Target, a Dabb family protein from Candidatus Faecousia sp.: MLRHIVCWKLKGTAEEQERVVCRFREMMDDLQKILPEILSCSIGVNLHEGEEAFDLCVDETFADQPTLEYYLYYPDHVAIRDYMSASSYDKMVFDFLY

Starting design, an 87-residue minibinder: GFKIFIRKYDKNGKLLSPTVLDPEKEGIDYFEGSDEEIARNMANFIIEELPNVELESDYEKAILTVFDFDSKKVYEYDFPPFKKKPQ

The site was a mostly helical surface of the target, with Y70, Y73, Y74 and P75 at its centre and the acidic residues E37, D64, E69 and D82 around them. The binder met it with four strands and their loops. Binder F5, T65, F67 and F69 lay against the target's tyrosines, and binder V74 against target P75. Binder K3, R7 and K72 formed salt bridges with target E69, E37 and D82, respectively, and binder S17 hydrogen-bonded to target D64. Binder L15 covered target P36 and E37, while binder P18 and V20 met target P66.

All structures and binding outcomes were computed from modelled complexes rather than measured. Each mutant was compared with the parent sequence, meaning the best design up to that point. Residues below belong to the binder unless marked as the target's.

The model predicted that F67M strengthened the interface. On strand 3, methionine kept the phenylalanine's contacts with target Y70, Y73, Y74 and P75, while K72 gained contacts with target P75 and A79. A flexible side chain may have fitted among the tyrosines more easily than a rigid ring, letting the neighbouring strand settle. F67M entered the parent sequence.

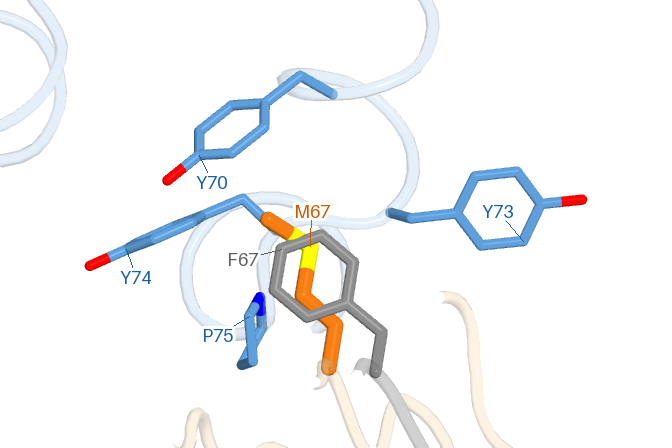
F67M beside target Y70, Y73, Y74 and P75, with the old side chain gray, the new one orange and target residues blue. These views use one predicted model apiece and draw its polar contacts as dashes; the discussion ignores those that don't recur across predictions.

Where F5E was made, predicted affinity fell sharply. F5, on strand 1, had rested against target E69, Y70 and Y73, and the mutant could not be placed reliably on the target. The likely cost was losing a ring from the aromatic centre while putting a negative charge near target E69. F5 stayed.

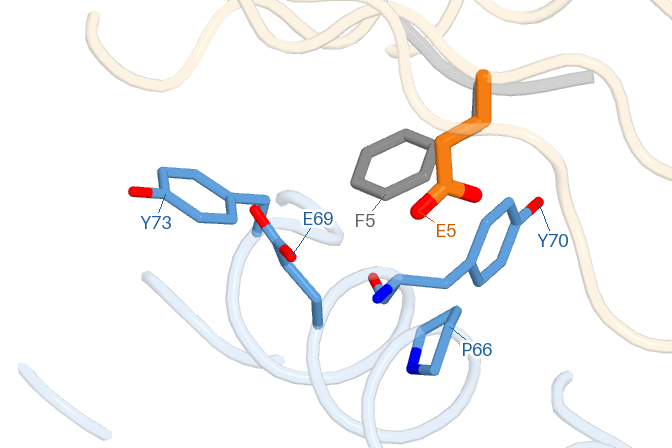
F5E laid onto the parent pose, with target P66, E69, Y70 and Y73.

Binding was computed for K73Q, which made little difference either way. Both lysine and glutamine at this strand 4 position only grazed target P75, so the charge apparently contributed little to the interface. The mutation was not kept.

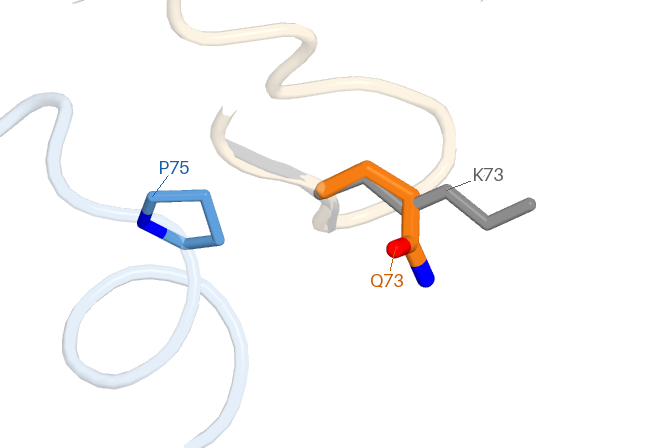
K73Q near target P75.

Scoring K3F gave a prediction of much poorer binding. K3, on strand 1, had touched target E69 and Y73 and formed a salt bridge with the glutamate. The mutant had no dependable bound arrangement. Phenylalanine might suit a neighbouring tyrosine, but it cannot pair with a carboxylate, which probably mattered more here. K3 was retained.

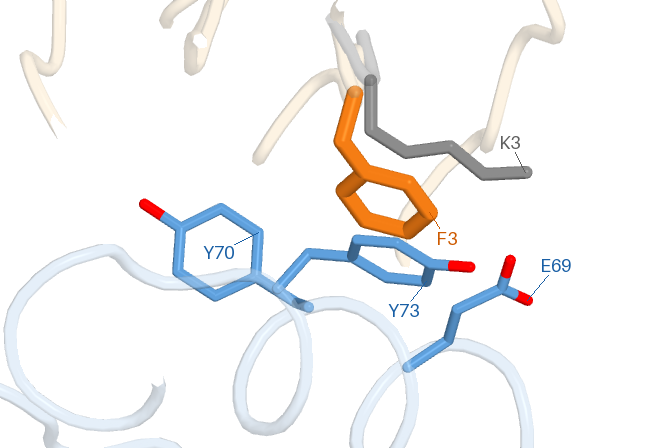
K3F laid onto the parent pose, with target E69, Y70 and Y73.

With M67A, the modelled complex seemed far more loosely bound. Methionine had reached target Y70, Y73, Y74 and P75, whereas alanine reached only the proline, and T65 also lost contact with target Y70. Taken with F67M, this suggested that position 67 could do without a ring but needed enough length to reach the tyrosines. M67 stayed.

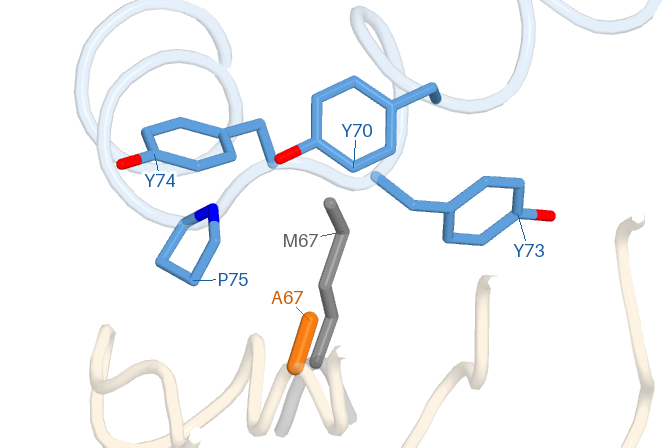
M67A with target Y70, Y73, Y74 and P75.

The model predicted that L21I, E48N, T65L and F69Y together strengthened the interface. Positions 21, on strand 2, and 48, on helix 1, had no lasting target contact before or after. L65 on strand 3 kept the threonine's contact with target Y70, loop residue Y69 kept the phenylalanine's with target Y73, and P18 newly reached target Y70. Leucine offers more nonpolar surface and tyrosine adds a hydroxyl, but the gain could not be assigned to any one mutation. All four entered the parent sequence.

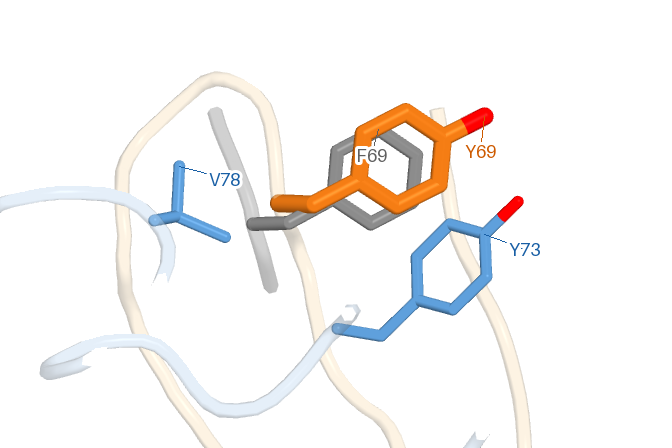
F69Y with target Y73 and V78.

Where R7S, S17P, L65M and K72P were combined, predicted affinity dropped steeply, and the binder's placement became uncertain. The mutations removed the side chains that paired with target E37 and D82, replaced the serine bonded to target D64, and altered a contact with target Y70. Proline, lacking a backbone NH, may also have disturbed strand 4. These effects could not be separated, and the set was discarded.

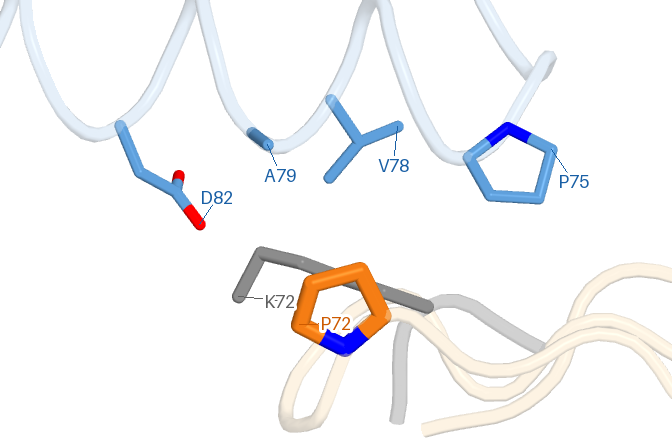
K72P with target P75, V78, A79 and D82.

Binding was evaluated for V20F, which was predicted to hurt it. Valine on strand 2 had sat against target P66, but phenylalanine lost that contact and only brushed target E69. Although Y69 gained contact with target V78, K3 lost both its packing and its salt bridge with target E69. The ring may have been too bulky to sit where valine did, shifting its neighbours. V20 stayed.

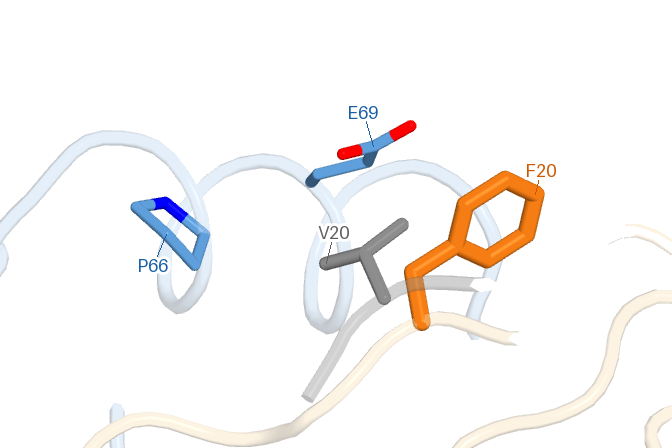
V20F with target P66 and E69.

Scoring K72M pointed to much poorer predicted binding. On strand 4, methionine kept the lysine's contacts with target V78 and A79 and added target P75, but lost the contact and salt bridge with target D82. Since the two side chains are similar in size, this single mutation implicated the charge, for which nonpolar packing seemed a poor substitute. K72 was retained.

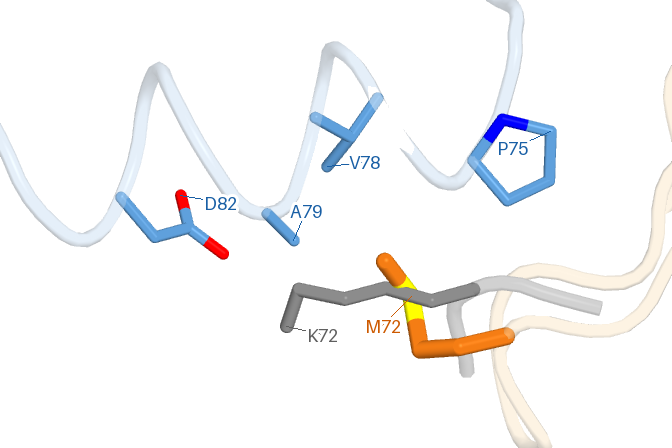
K72M with target P75, V78, A79 and D82.

With V74K, the modelled complex seemed more tightly bound. Valine on strand 4 had touched only target P75, while lysine also reached target Y74. It formed no salt bridge, so its long hydrocarbon stem may have been the useful part. Elsewhere, Y69 gained contact with target V78 and a hydrogen bond to target R81. These gains apparently outweighed the loss of packing by P18 and L65 against target Y70, and by M67 against target P75. V74K entered the parent sequence.

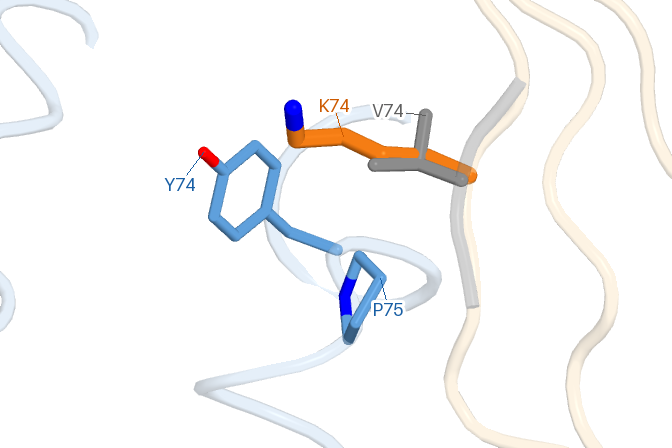
V74K with target Y74 and P75.

The model predicted that I46V left the interface about as strong as before. Neither residue at this helix 1 position made persistent contact with the target, and the fold presumably tolerated a side chain one carbon smaller. The parent sequence was unchanged.

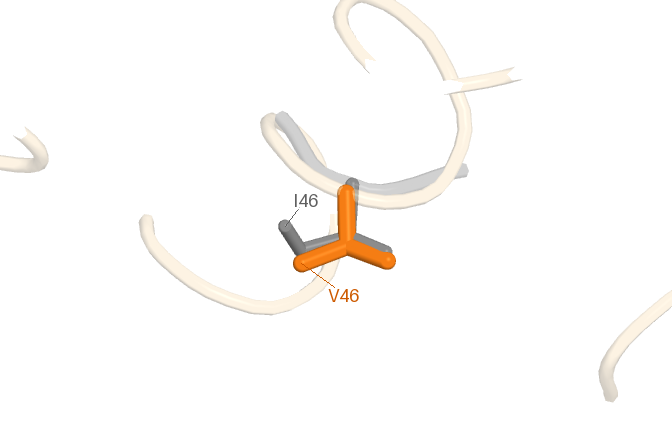
I46V, with no target residue near enough to draw.

Where I28L was made, predicted affinity was essentially preserved. This loop position had no stable target contact with either side chain, and exchanging isomers changed little of its chemistry. The mutation was not carried forward.

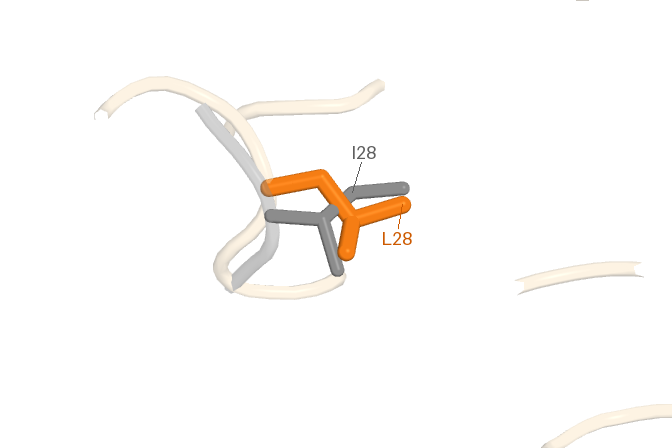
I28L, with no target residue close enough to show.

Binding was computed for E32K, which neither clearly helped nor hurt. Neither side chain at this loop position engaged the target steadily. Despite the acidic residues around the site, extra positive charge seemed to bring nothing without a partner in reach. E32 stayed.

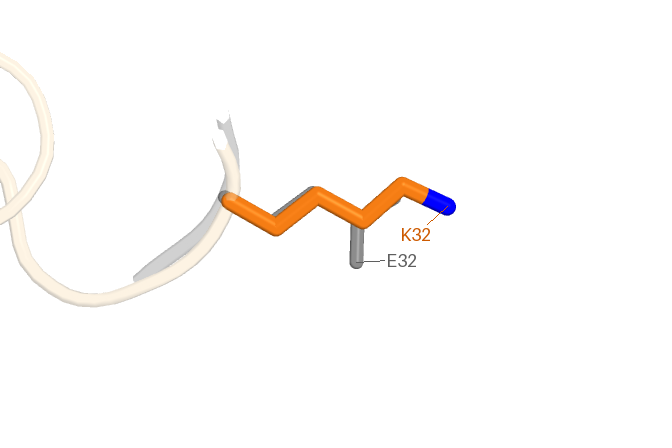
E32K, with no target residue within drawing range.

Scoring L15Y gave a prediction of poorer binding. Tyrosine in this loop lay against target P36 and E37 just as leucine had, so the contacts did not explain the decline. L15 was retained.

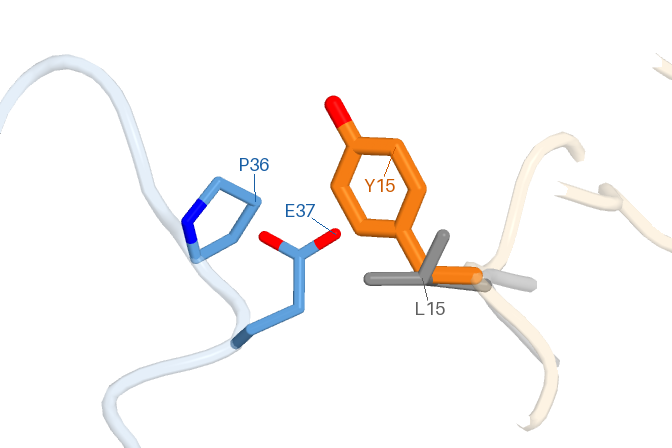
L15Y with target P36 and E37.

With K3L, F5I, Y69M and K73I, the modelled complex seemed far more loosely bound, and no trustworthy docking emerged. The set removed the charge that paired with target E69, the ring that lay against target Y70 and Y73, and the tyrosine that hydrogen-bonded to target R81. K73 had only skimmed target P75. Earlier single mutants made positions 3 and 5 plausible causes, though none of these particular substitutions was tested alone. All four were dropped.

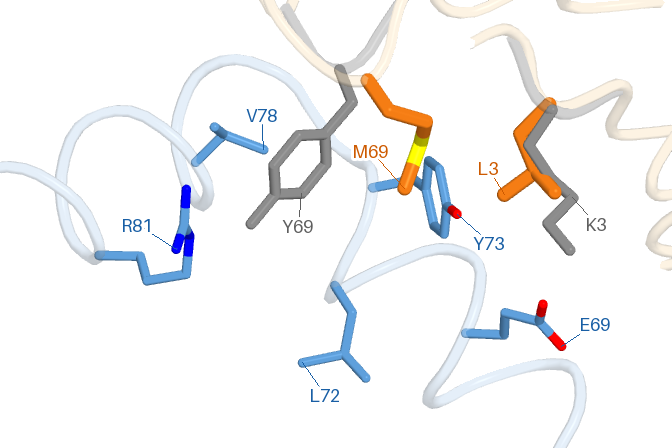
Y69M and K3L laid onto the parent pose, with target E69, L72, Y73, V78 and R81.

The model predicted that V20A weakened the interface. Alanine lost the valine's contact with target P66, probably because it was too short, and scarcely reached target E69. Y69 also lost its hydrogen bond to target R81, and K72 its contact with target P75. Renewed packing of P18 against target Y70 and M67 against target P75 did not appear to compensate. V20 stayed.

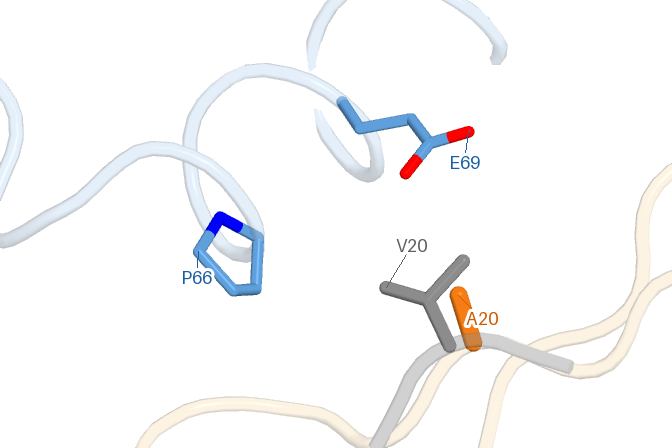
V20A with target P66 and E69.

Where L15K was made, predicted affinity fell a long way. Lysine formed a salt bridge with target E37 but gave up the leucine's packing against target P36 and E37. R7 lost contact with target Y70 and Y69 its bond to target R81, although V20 gained target E69 and M67 target P75. Together with L15Y, this suggested that the position suited a compact nonpolar side chain. An added charge may have offered little because R7 already paired with target E37. The mutation was discarded.

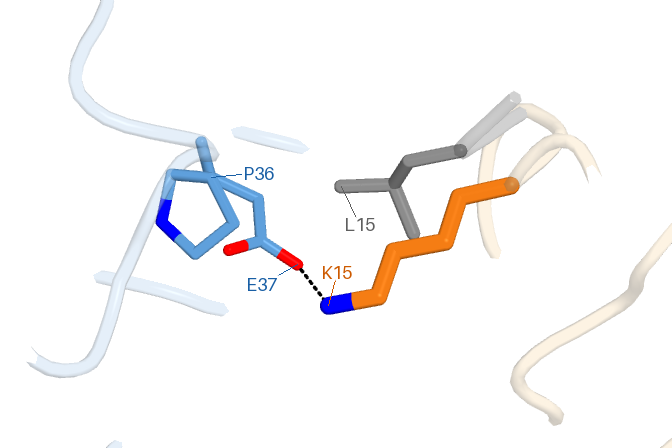
L15K with target P36 and E37.

Binding was evaluated for V20F in the parent sequence that now carried K74, and the mutation was predicted to hurt it. This time the ring settled against target E69, but contact with target P66 was again lost, as was the salt bridge from K3 to target E69. P18 gained target Y70, while K72 lost target P75. With both a larger and a smaller residue faring worse, valine appeared well sized for this spot, and it stayed.

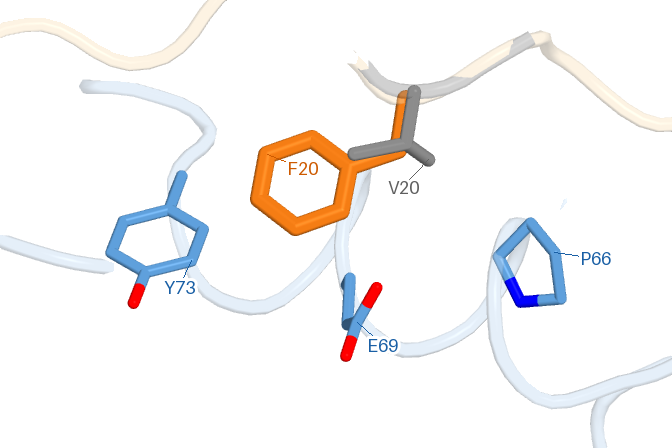
V20F with target P66, E69 and Y73.

Scoring F5L, P18L, L65K and K72A together suggested much poorer predicted binding, with no reliable placement on the target. The mutations took a ring from the aromatic centre, replaced the proline against target P66 and T67, put a charge near target Y70, and removed the partner of target D82. K72M had already suggested that losing this partner was costly, but each mutation's share here remained unknown. None was kept.

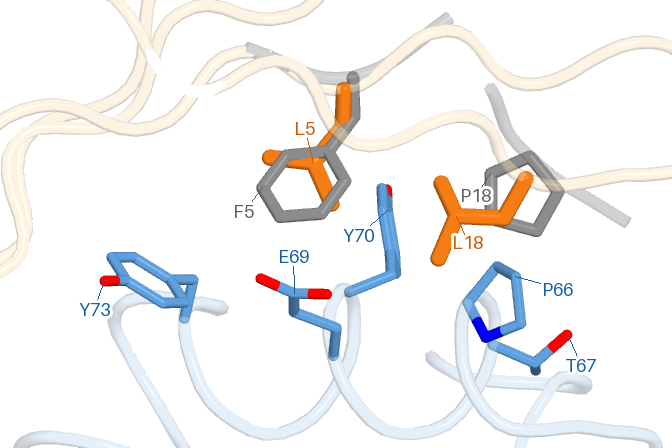
P18L and F5L laid onto the parent pose, with target P66, T67, E69, Y70 and Y73.

The best design overall carried L21I, E48N, T65L, F67M, F69Y and V74K. It was predicted to bind far better than the starting design, and its interface was modelled with confidence.

Final sequence: GFKIFIRKYDKNGKLLSPTVIDPEKEGIDYFEGSDEEIARNMANFIINELPNVELESDYEKAILLVMDYDSKKKYEYDFPPFKKKPQ

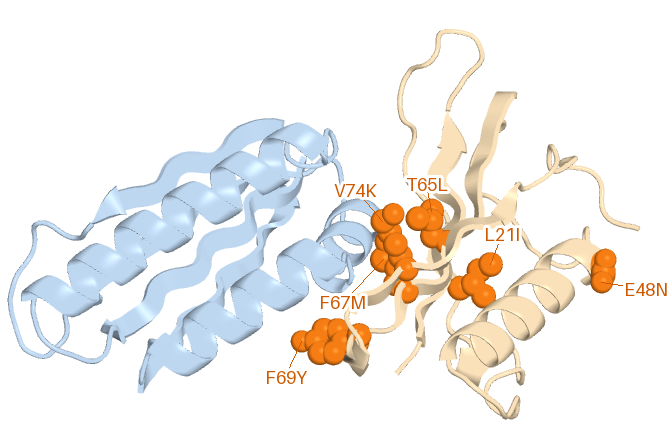
The whole final complex, with the target pale blue, the binder pale orange and side chains that differ from the start as orange spheres.

For this target, the predictions favored a binder that covered the central tyrosines with nonpolar side chains and met the surrounding acids with well-placed positive charges. At the centre, that meant phenylalanine at 5 and a long, flexible methionine at 67, both against target Y70 and Y73. Around them, it meant K3, R7 and K72 paired with target E69, E37 and D82, though only the two lysines were tested by single mutations. Lysine at 74 added reach to target Y74, while the aliphatic L15 and V20 suited target P36 and P66. Y69 bonded to target R81, S17 bonded to target D64, and P18 against target P66 and T67 completed the interface, but their individual value was not isolated.

The predictions disfavored trading the charge at 3 or 72 for a hydrophobic group, placing an acid at 5, cutting 67 down to alanine, enlarging or shrinking 20, and putting tyrosine or lysine at 15. Single mutations at 28, 32, 46 and 73, which had little or no contact with the target, left predicted binding about the same.